# Editing an antibody Fv against the chromophore lyase CpcT

The target was the chromophore lyase CpcT/CpeT of Paulinella chromatophora, or possibly one domain of it. The site comprised a set of strands and adjoining loops, with charged side chains interspersed among hydrophobic ones.

Target sequence: MSASLSQLVHQLSARFNNQQQAFDNPPLYAHIVVNCRPLVHLLPGSLLIEQSYAMDPLKPYRIRVLRAQTRDEKLIIFSYSLSDEQKYWGSVYEPERMLKIEEKDLQAIEGCNYIVRKKNSNFIGEVEPGCRCLVDRKGVTTYIVSKFELTNKGEMRTLDRGHNPVTHEQLWGSLGGVFEFNRTTDFSKEIPYDWIEEWKK

Starting Fv: VH: QVQLVQSGSELKKPGASVKVSCKASGYTFTSYDMNWVRQAPGQGLEWMGWINTRTGNPTYAQGFTGRFVFSLDTSVSTAYLQISSLKAEDTAVYYCARGFWSGYEDFDYWGQGTLVTVSS VL: DIQLTQSPSFLSASVGDRVTITCRASQGIDYYLAWYQQKPGKAPKLLIYYASTLQSGVPSRFSGSGSGTEFTLTISSLQPEDFATYYCQQYNNWPTFGGGTKVEIK

Backbone model:
Amino acid sequence: MSASLSQLVHQLSARFNNQQQAFDNPPLYAHIVVNCRPLVHLLPGSLLIEQSYAMDPLKPYRIRVLRAQTRDEKLIIFSYSLSDEQKYWGSVYEPERMLKIEEKDLQAIEGCNYIVRKKNSNFIGEVEPGCRCLVDRKGVTTYIVSKFELTNKGEMRTLDRGHNPVTHEQLWGSLGGVFEFNRTTDFSKEIPYDWIEEWKK
Amino acid sequence: QVQLVQSGSELKKPGASVKVSCKASGYTFTSYDMNWVRQAPGQGLEWMGWINTRTGNPTYAQGFTGRFVFSLDTSVSTAYLQISSLKAEDTAVYYCARGFWSGYEDFDYWGQGTLVTVSS
Amino acid sequence: DIQLTQSPSFLSASVGDRVTITCRASQGIDYYLAWYQQKPGKAPKLLIYYASTLQSGVPSRFSGSGSGTEFTLTISSLQPEDFATYYCQQYNNWPTFGGGTKVEIK
């Protein structure tokens, strides 16, 4: 299990984009950049994730802190929001700004953790069940269905949708299909050696 | 609108072959894998395996590793099931079903099914 | 292979009744269980996945619960169009299906 946790964090620690998909299908898929980078001064497994349109990389539409851990023989990615998100926009490009993020700035997002399975050298993850990961959009509350697959070859596929909590109708999200990303920058060498040693225990 | 449209019913004699098609529309064909599920008359559902639509690599469930062949034509967003050396016990409805993940998945959309009848 | 046992195999109920169908797995499958409805001559239709998440377009009278080895599909107020056979399916490993539960309206 500890080897799988280390592998998961290594494979997450990267910049991804869907440039091939976006350029091959210009009206169907936005060009997205996902940066996921170790927060080396925080608890083991902590990653800053910023998701942005490629044309506007310093204004992410989503910024979160993730923390990958093993709990009860399972791989779990815990999700945290930042108390002042806009203050940290673009920090994933500036390590000194990343160092200013402190544990007190993290707020656990109840119901938004990912349960991760390792299957055939791939990691597949899904937001925990119960329809409890809630987001308000334009005055309407939705719950998030979010799935990903991450290969050992640097491929990442994501499916994200918002649903009405009462009717379960899909109200927004990937109606046009699955986003398909490739690894473009490797951040895994930034993973602290202390984290790797802690996971071996 | 996601749709999986299968070829029509088939009546075959023992020893013949059949090729069932499943044409996908309303989504990017290579973004999801294609599964095949069998249902004999009056019986339950039996998963036969899947094919990776990005690589063309099939995977067969136990019991389906011989006479059953999955294939693709991605230029027309179509998956195929070929059954050779047909036997009477191959009489069933054959479904294609879409899944997101490689073999560890629920099936959100199904084809209408293709009845294959094998009789002398 | 992970075996799924459904009970009952058959039930008869009236419109408006609360119906409960169970599915038991031969080993732990966490939350990786789906429920399907199949009407005669039709393909299965996904009702619930991830044990309890309702598929879009499925009426809210359907609900799922459970984890590990024991799972339940509930229809809170049975309607005439709910006459069908219901199947559970696990996807913690390569898919397997339960034997089905036929629901007949009195």

All structures and binding effects were computed, not measured, and may be mistaken. The prefixes H: and L: mark the binder's heavy and light chains, and target residues have none. Numbering is sequential along each chain, without an antibody scheme.

## H:T30→N / H:Y32→W / L:Y49→Q / L:Y50→E

In the starting design, H:T30 grazed E180 and H:Y32 rested on V178. Framework residue L:Y49 brushed E126 and V145, while L:Y50 of CDR-L2 lay against E126, E128 and P129.

The modelled interface deteriorated sharply, and the starting design remained the current lead. H:N30 made no lasting contact, H:W32 added L159, and L:Q49 hydrogen-bonded to K147, but hydrogen bonds to Y29, N120 and R117 disappeared. L:E50 gave up E128 and P129 and put a negative charge beside E126. Repulsion probably contributed, although this edit was not isolated.

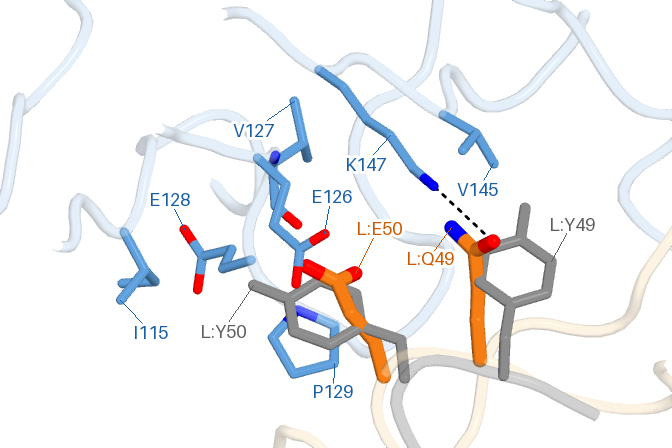
L:Y50→E / L:Y49→Q near E126, E128, P129 and K147, with old side chains gray, new ones orange and target residues blue. Each close-up shows one of several predicted models, with close polar atoms joined by dashes; the text goes by what most predictions agree on, which may be fewer bonds.

## H:T28→G / H:T30→H / L:Y31→V / L:S56→H

H:T28 hydrogen-bonded to Y29, and L:S56 to the Q170 backbone. L:Y31 covered P129, while H:T30 only skimmed E180.

Predicted affinity was far lower, and the edits were discarded. The candidate could not be placed reliably on the target, so its contacts offered no explanation.

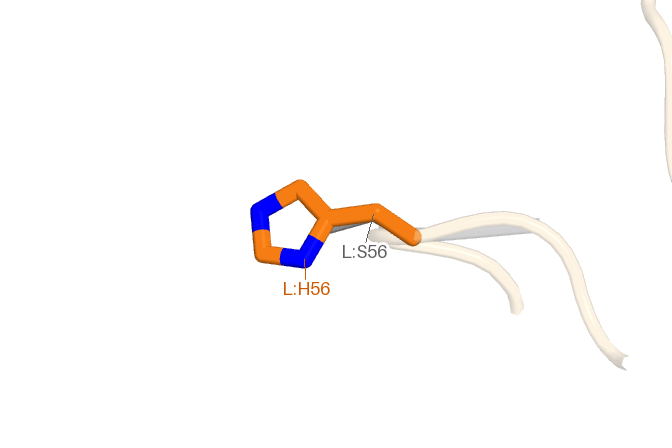
L:S56→H, with the old binder overlaid on the new pose and no target residue near enough to draw.

## H:T53→P / H:N57→D / H:P58→T / H:F100→W / H:W101→S

The three CDR-H2 residues had no persistent target contact. In CDR-H3, H:F100 lay against K147, R157, L159 and V178, its backbone hydrogen-bonded to R157. H:W101 covered I124, E126 and K147.

The modelled interface improved, making this candidate the current lead. H:W100 contacted K147, F148, E149 and L159, the small H:S101 only grazed the target, and the edited CDR-H2 positions stayed uninvolved. Shrinking one of two bulky neighbours may have eased the loop's fit, but no single edit could be credited.

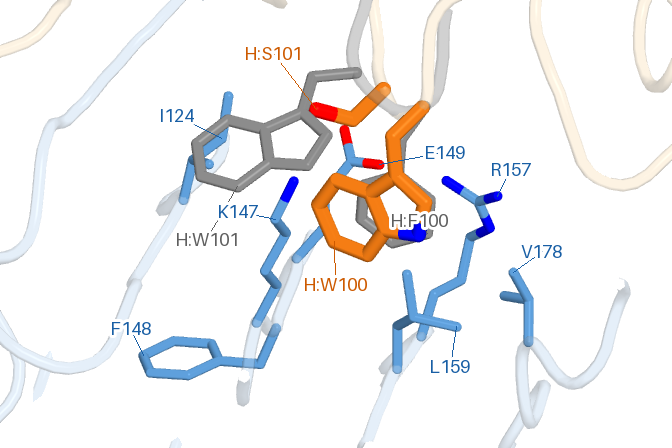
H:F100→W / H:W101→S among I124, K147, F148, E149 and L159.

## L:N93→Y

L:N93 in CDR-L3 had only marginal contact with K119.

Predicted affinity was essentially unchanged, and the edit was not kept. Tyrosine likewise scarcely reached K119, suggesting a peripheral position where a ring added little.

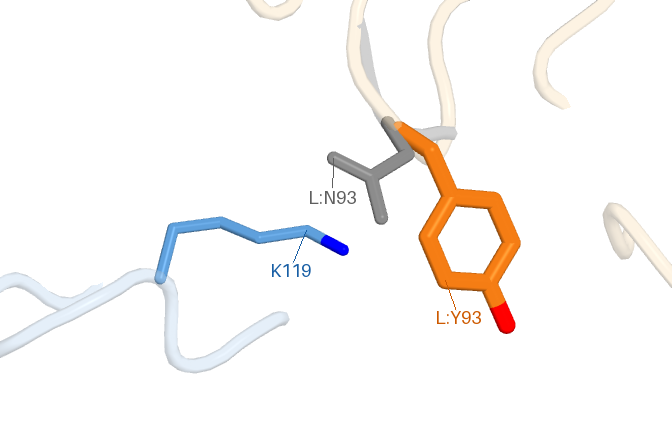
L:N93→Y beside K119.

## H:W100→F / H:S102→G

H:W100 sat against K147, F148, E149 and L159, and H:S102 hydrogen-bonded to E149.

With higher predicted affinity, this candidate became the current lead. H:F100 recovered its packing against R157 and V178 and its backbone bond to R157, while H:G102 made no stable contact. H:S101 settled against I124, and salt bridges joined H:R54 to E149 and H:D106 to K147. The smaller ring and flexible glycine may together have seated the loop better.

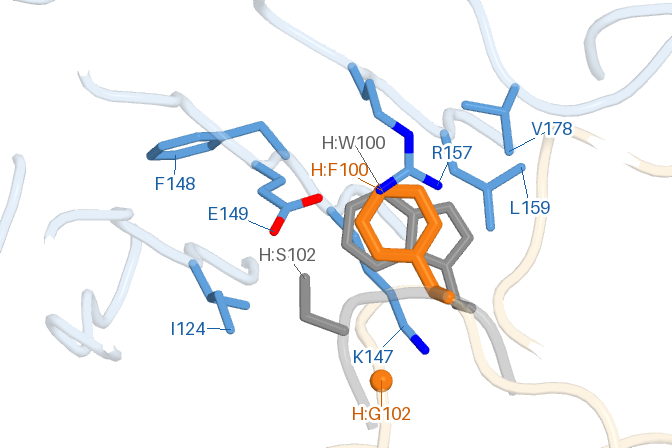
H:W100→F / H:S102→G with K147, E149, R157, L159 and V178.

## H:S101→Y / H:D106→E / L:T53→R

H:S101 touched I124 and hydrogen-bonded to E149, H:D106 paired with K147, and L:T53 in CDR-L2 rested on C131.

The modelled interface neither improved nor deteriorated appreciably, so the current lead stood. H:Y101 lay against I124 and E149 and hydrogen-bonded to N122 and the K119 backbone. H:E106 kept the K147 pairing, while L:R53 formed a salt bridge with E126 and reached V127 and V145. Losses elsewhere, including the H:R54 bridge to E149, may have offset these gains.

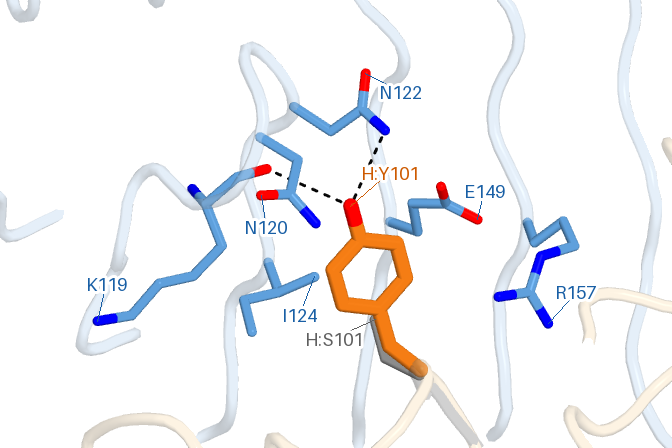
H:S101→Y near K119, N122, I124 and E149.

## H:D106→E / L:N92→D

H:D106 formed a salt bridge with K147, and the backbone of L:N92 in CDR-L3 hydrogen-bonded to R117 and K119.

Predicted affinity held about level, and the candidate was set aside. H:E106 preserved the bridge, while L:D92 kept only the K119 bond. Either acidic side chain apparently suited K147.

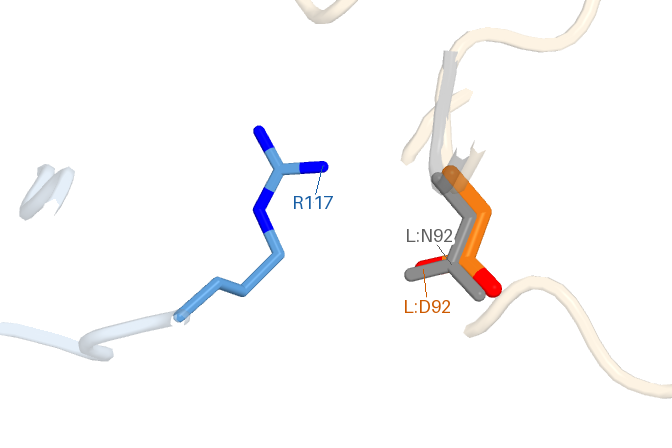
L:N92→D beside R117.

## H:S101→Y / H:Y109→S

H:S101 engaged I124 and E149, whereas H:Y109, at the end of CDR-H3, had no regular target partner.

There was little change in predicted affinity, and neither edit was adopted. H:Y101 again reached N122 and the K119 backbone, and H:S109 stayed out of contact. Once more H:R54 lost E149 and H:Y104 lost I124, suggesting that tyrosine in this orientation merely traded contacts.

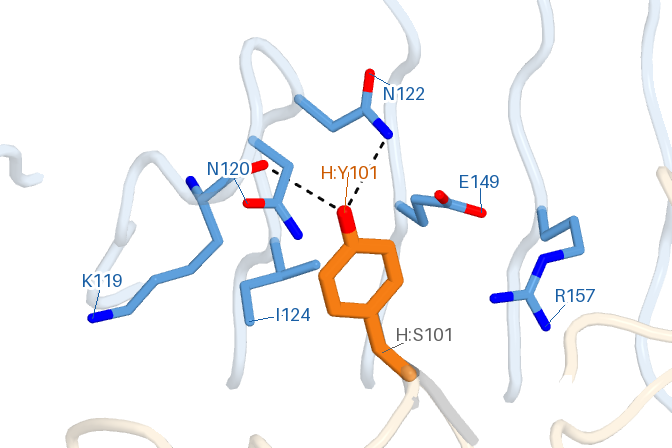
H:S101→Y with K119, N120, N122, I124 and E149.

## H:S101→W / H:G102→P / H:D106→E

Within CDR-H3, H:S101 contacted I124 and E149, H:G102 had no firm contact, and H:D106 paired with K147.

The modelled interface was comparable, leaving the current lead in place. H:W101 spread across I124, G125, E126 and K147 and hydrogen-bonded to the F148 backbone. H:P102 brushed E149, and H:E106 held K147. The broader packing may have been balanced by proline's rigidity or by the accompanying loss of the H:R54 bridge to E149.

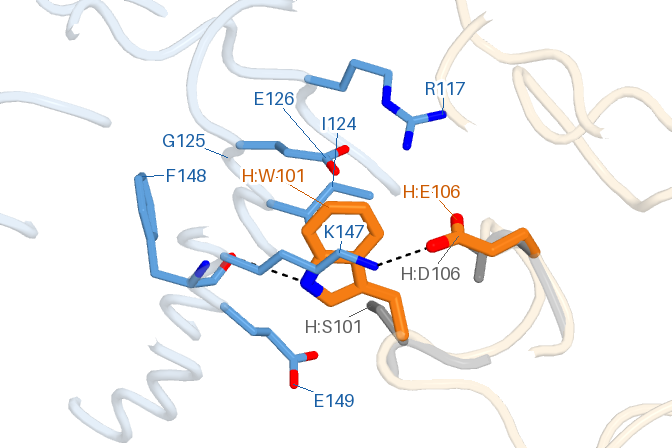
H:S101→W / H:D106→E with I124, G125, E126, K147 and F148.

## H:S101→Y / H:D106→E / L:N92→D

Before editing, H:S101 met I124 and E149, H:D106 met K147, and the L:N92 backbone bonded to R117 and K119.

Predicted affinity was slightly higher, and this candidate became the current lead. H:Y101 lay against I124, K147 and E149 and hydrogen-bonded to the G125 backbone, without displacing the H:R54 bridge. H:E106 retained K147, and L:D92 retained K119. Since those two edits had been neutral as a pair, tyrosine probably supplied the small gain in this setting.

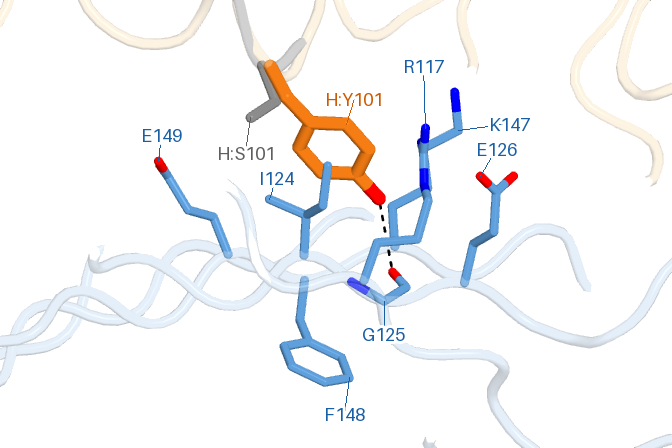
H:S101→Y among I124, G125, K147 and E149.

## H:Y27→H / L:S56→Y

H:Y27 in CDR-H1 lightly touched G176, and L:S56 in CDR-L2 hydrogen-bonded to E169.

The modelled interface deteriorated slightly, and both edits were dropped. H:H27 rested more fully on G176, while L:Y56 lay against E169 without the hydrogen bond. A small hydroxyl side chain may have suited that carboxylate better, although H:R98 also came near the like-charged R161.

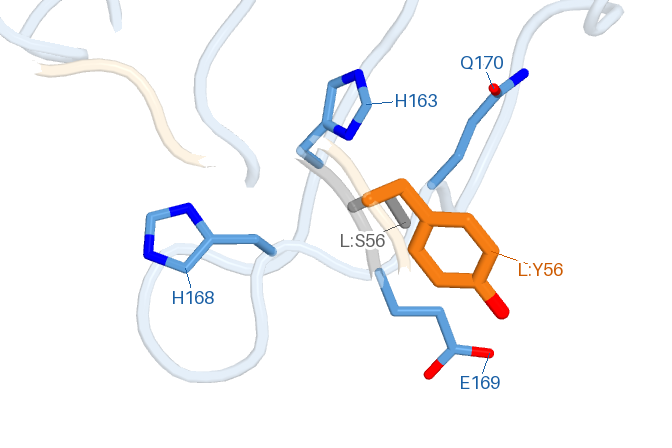
L:S56→Y near H163, H168, E169 and Q170.

## H:G102→A / L:D92→N

H:G102 had no consistent target contact, and the L:D92 backbone hydrogen-bonded to K119.

Slightly lower predicted affinity left the current lead unchanged. L:N92 kept the K119 bond and H:A102 gained no partner, but the H:R54 bridge to E149 was lost. Even a methyl group can restrict a backbone, which may have altered the loop's fit.

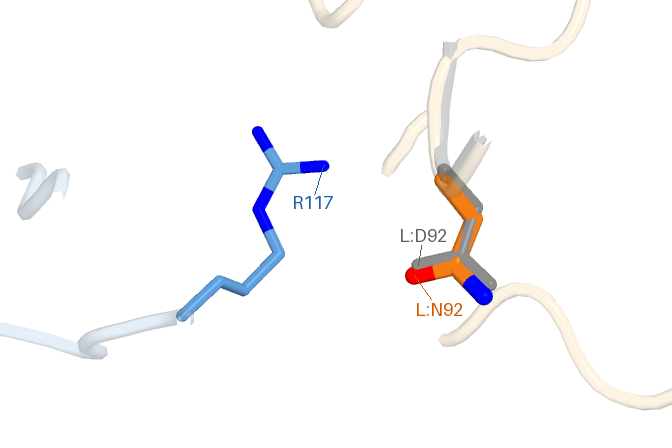
L:D92→N beside R117.

## L:D92→N

This candidate changed only L:D92, whose backbone bonded to K119.

Predicted affinity stayed about the same, and aspartate was retained. L:N92 bonded to R117 and K119 through its backbone, which probably explained why the side chain mattered little. The result pointed to H:G102→A as the source of the preceding small decline.

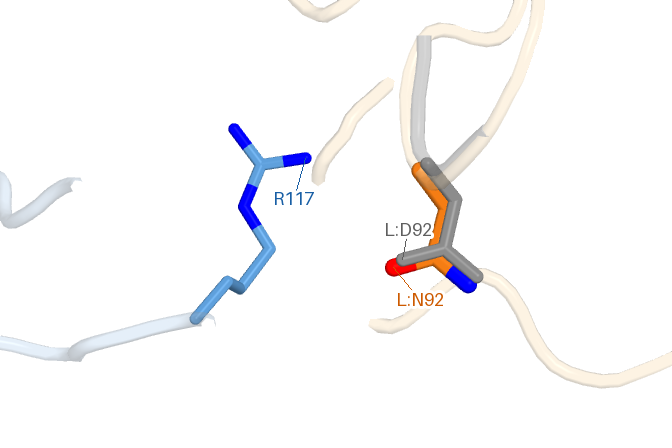
The single edit L:D92→N, shown with R117.

## H:F100→W / H:Y101→F / L:D92→N

H:F100 occupied the patch formed by K147, F148, R157, L159 and V178. H:Y101 contacted I124, K147, E149 and the G125 backbone, and L:D92 bonded to K119.

The modelled interface deteriorated, and the candidate was rejected. H:W100 shifted toward R161, while H:F101 left I124 and G125 for the patch H:F100 had filled. L:N92 kept K119, but H:S31 lost its bond to R157, and H:R54 exchanged E149 for E180. Because L:D92→N alone had been neutral, the two aromatic edits probably caused the decline, though their shares were unresolved.

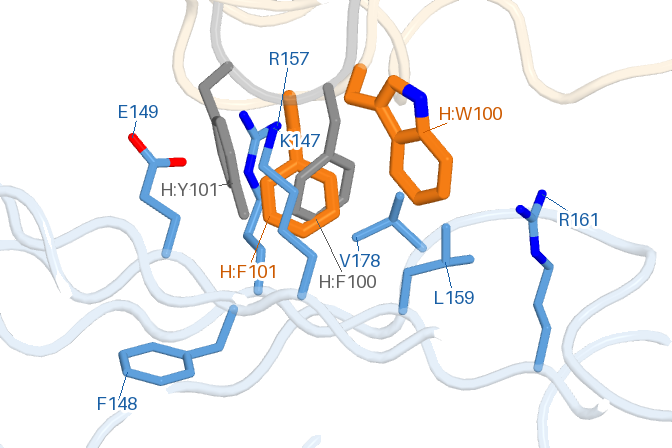
H:F100→W / H:Y101→F among K147, F148, R157, L159, R161 and V178.

## The resulting design and the target's preferences

The best design carried H:T53→P / H:N57→D / H:P58→T / H:W101→Y / H:S102→G / H:D106→E / L:N92→D. Its predicted affinity was far higher than the starting design's, and its interface was modelled with confidence.

Final Fv: VH: QVQLVQSGSELKKPGASVKVSCKASGYTFTSYDMNWVRQAPGQGLEWMGWINPRTGDTTYAQGFTGRFVFSLDTSVSTAYLQISSLKAEDTAVYYCARGFYGGYEEFDYWGQGTLVTVSS VL: DIQLTQSPSFLSASVGDRVTITCRASQGIDYYLAWYQQKPGKAPKLLIYYASTLQSGVPSRFSGSGSGTEFTLTISSLQPEDFATYYCQQYDNWPTFGGGTKVEIK

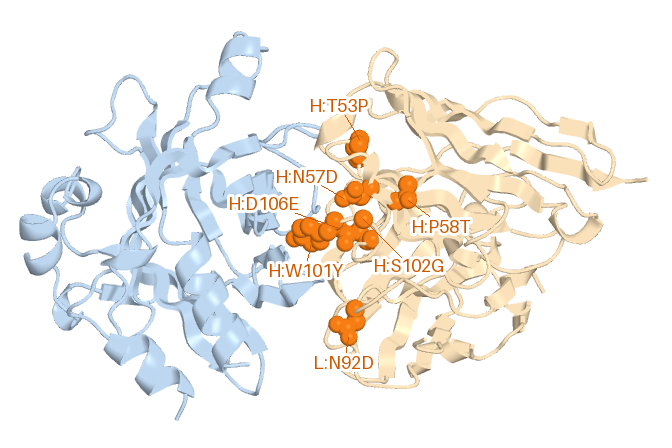
The whole final complex, with the target pale blue, the binder pale orange and side chains differing from the start as orange spheres.

The predictions favored an interface centred on CDR-H3: phenylalanine at H:100 against L159, V178 and the long side chains of K147 and R157, with glycine at H:102. Tyrosine at H:101 offered a slight, context-dependent advantage beside I124. Complementary charges accompanied this core, with either acid at H:106 facing K147 and H:R54 facing E149, although losing the latter bridge did not always lower predicted affinity.

Around the core, the favored designs kept aromatic H:Y32 on V178, L:Y31 and L:Y50 on P129, and small hydrogen-bonding residues at H:28 and L:56, none of them tested alone. L:92 and L:93 tolerated the edits tried. Mostly on the evidence of combined edits, the predictions disfavored an acid at L:50 beside E126, tryptophan at H:100 paired with phenylalanine at H:101, a side chain at H:102, and replacing several peripheral contact residues at once.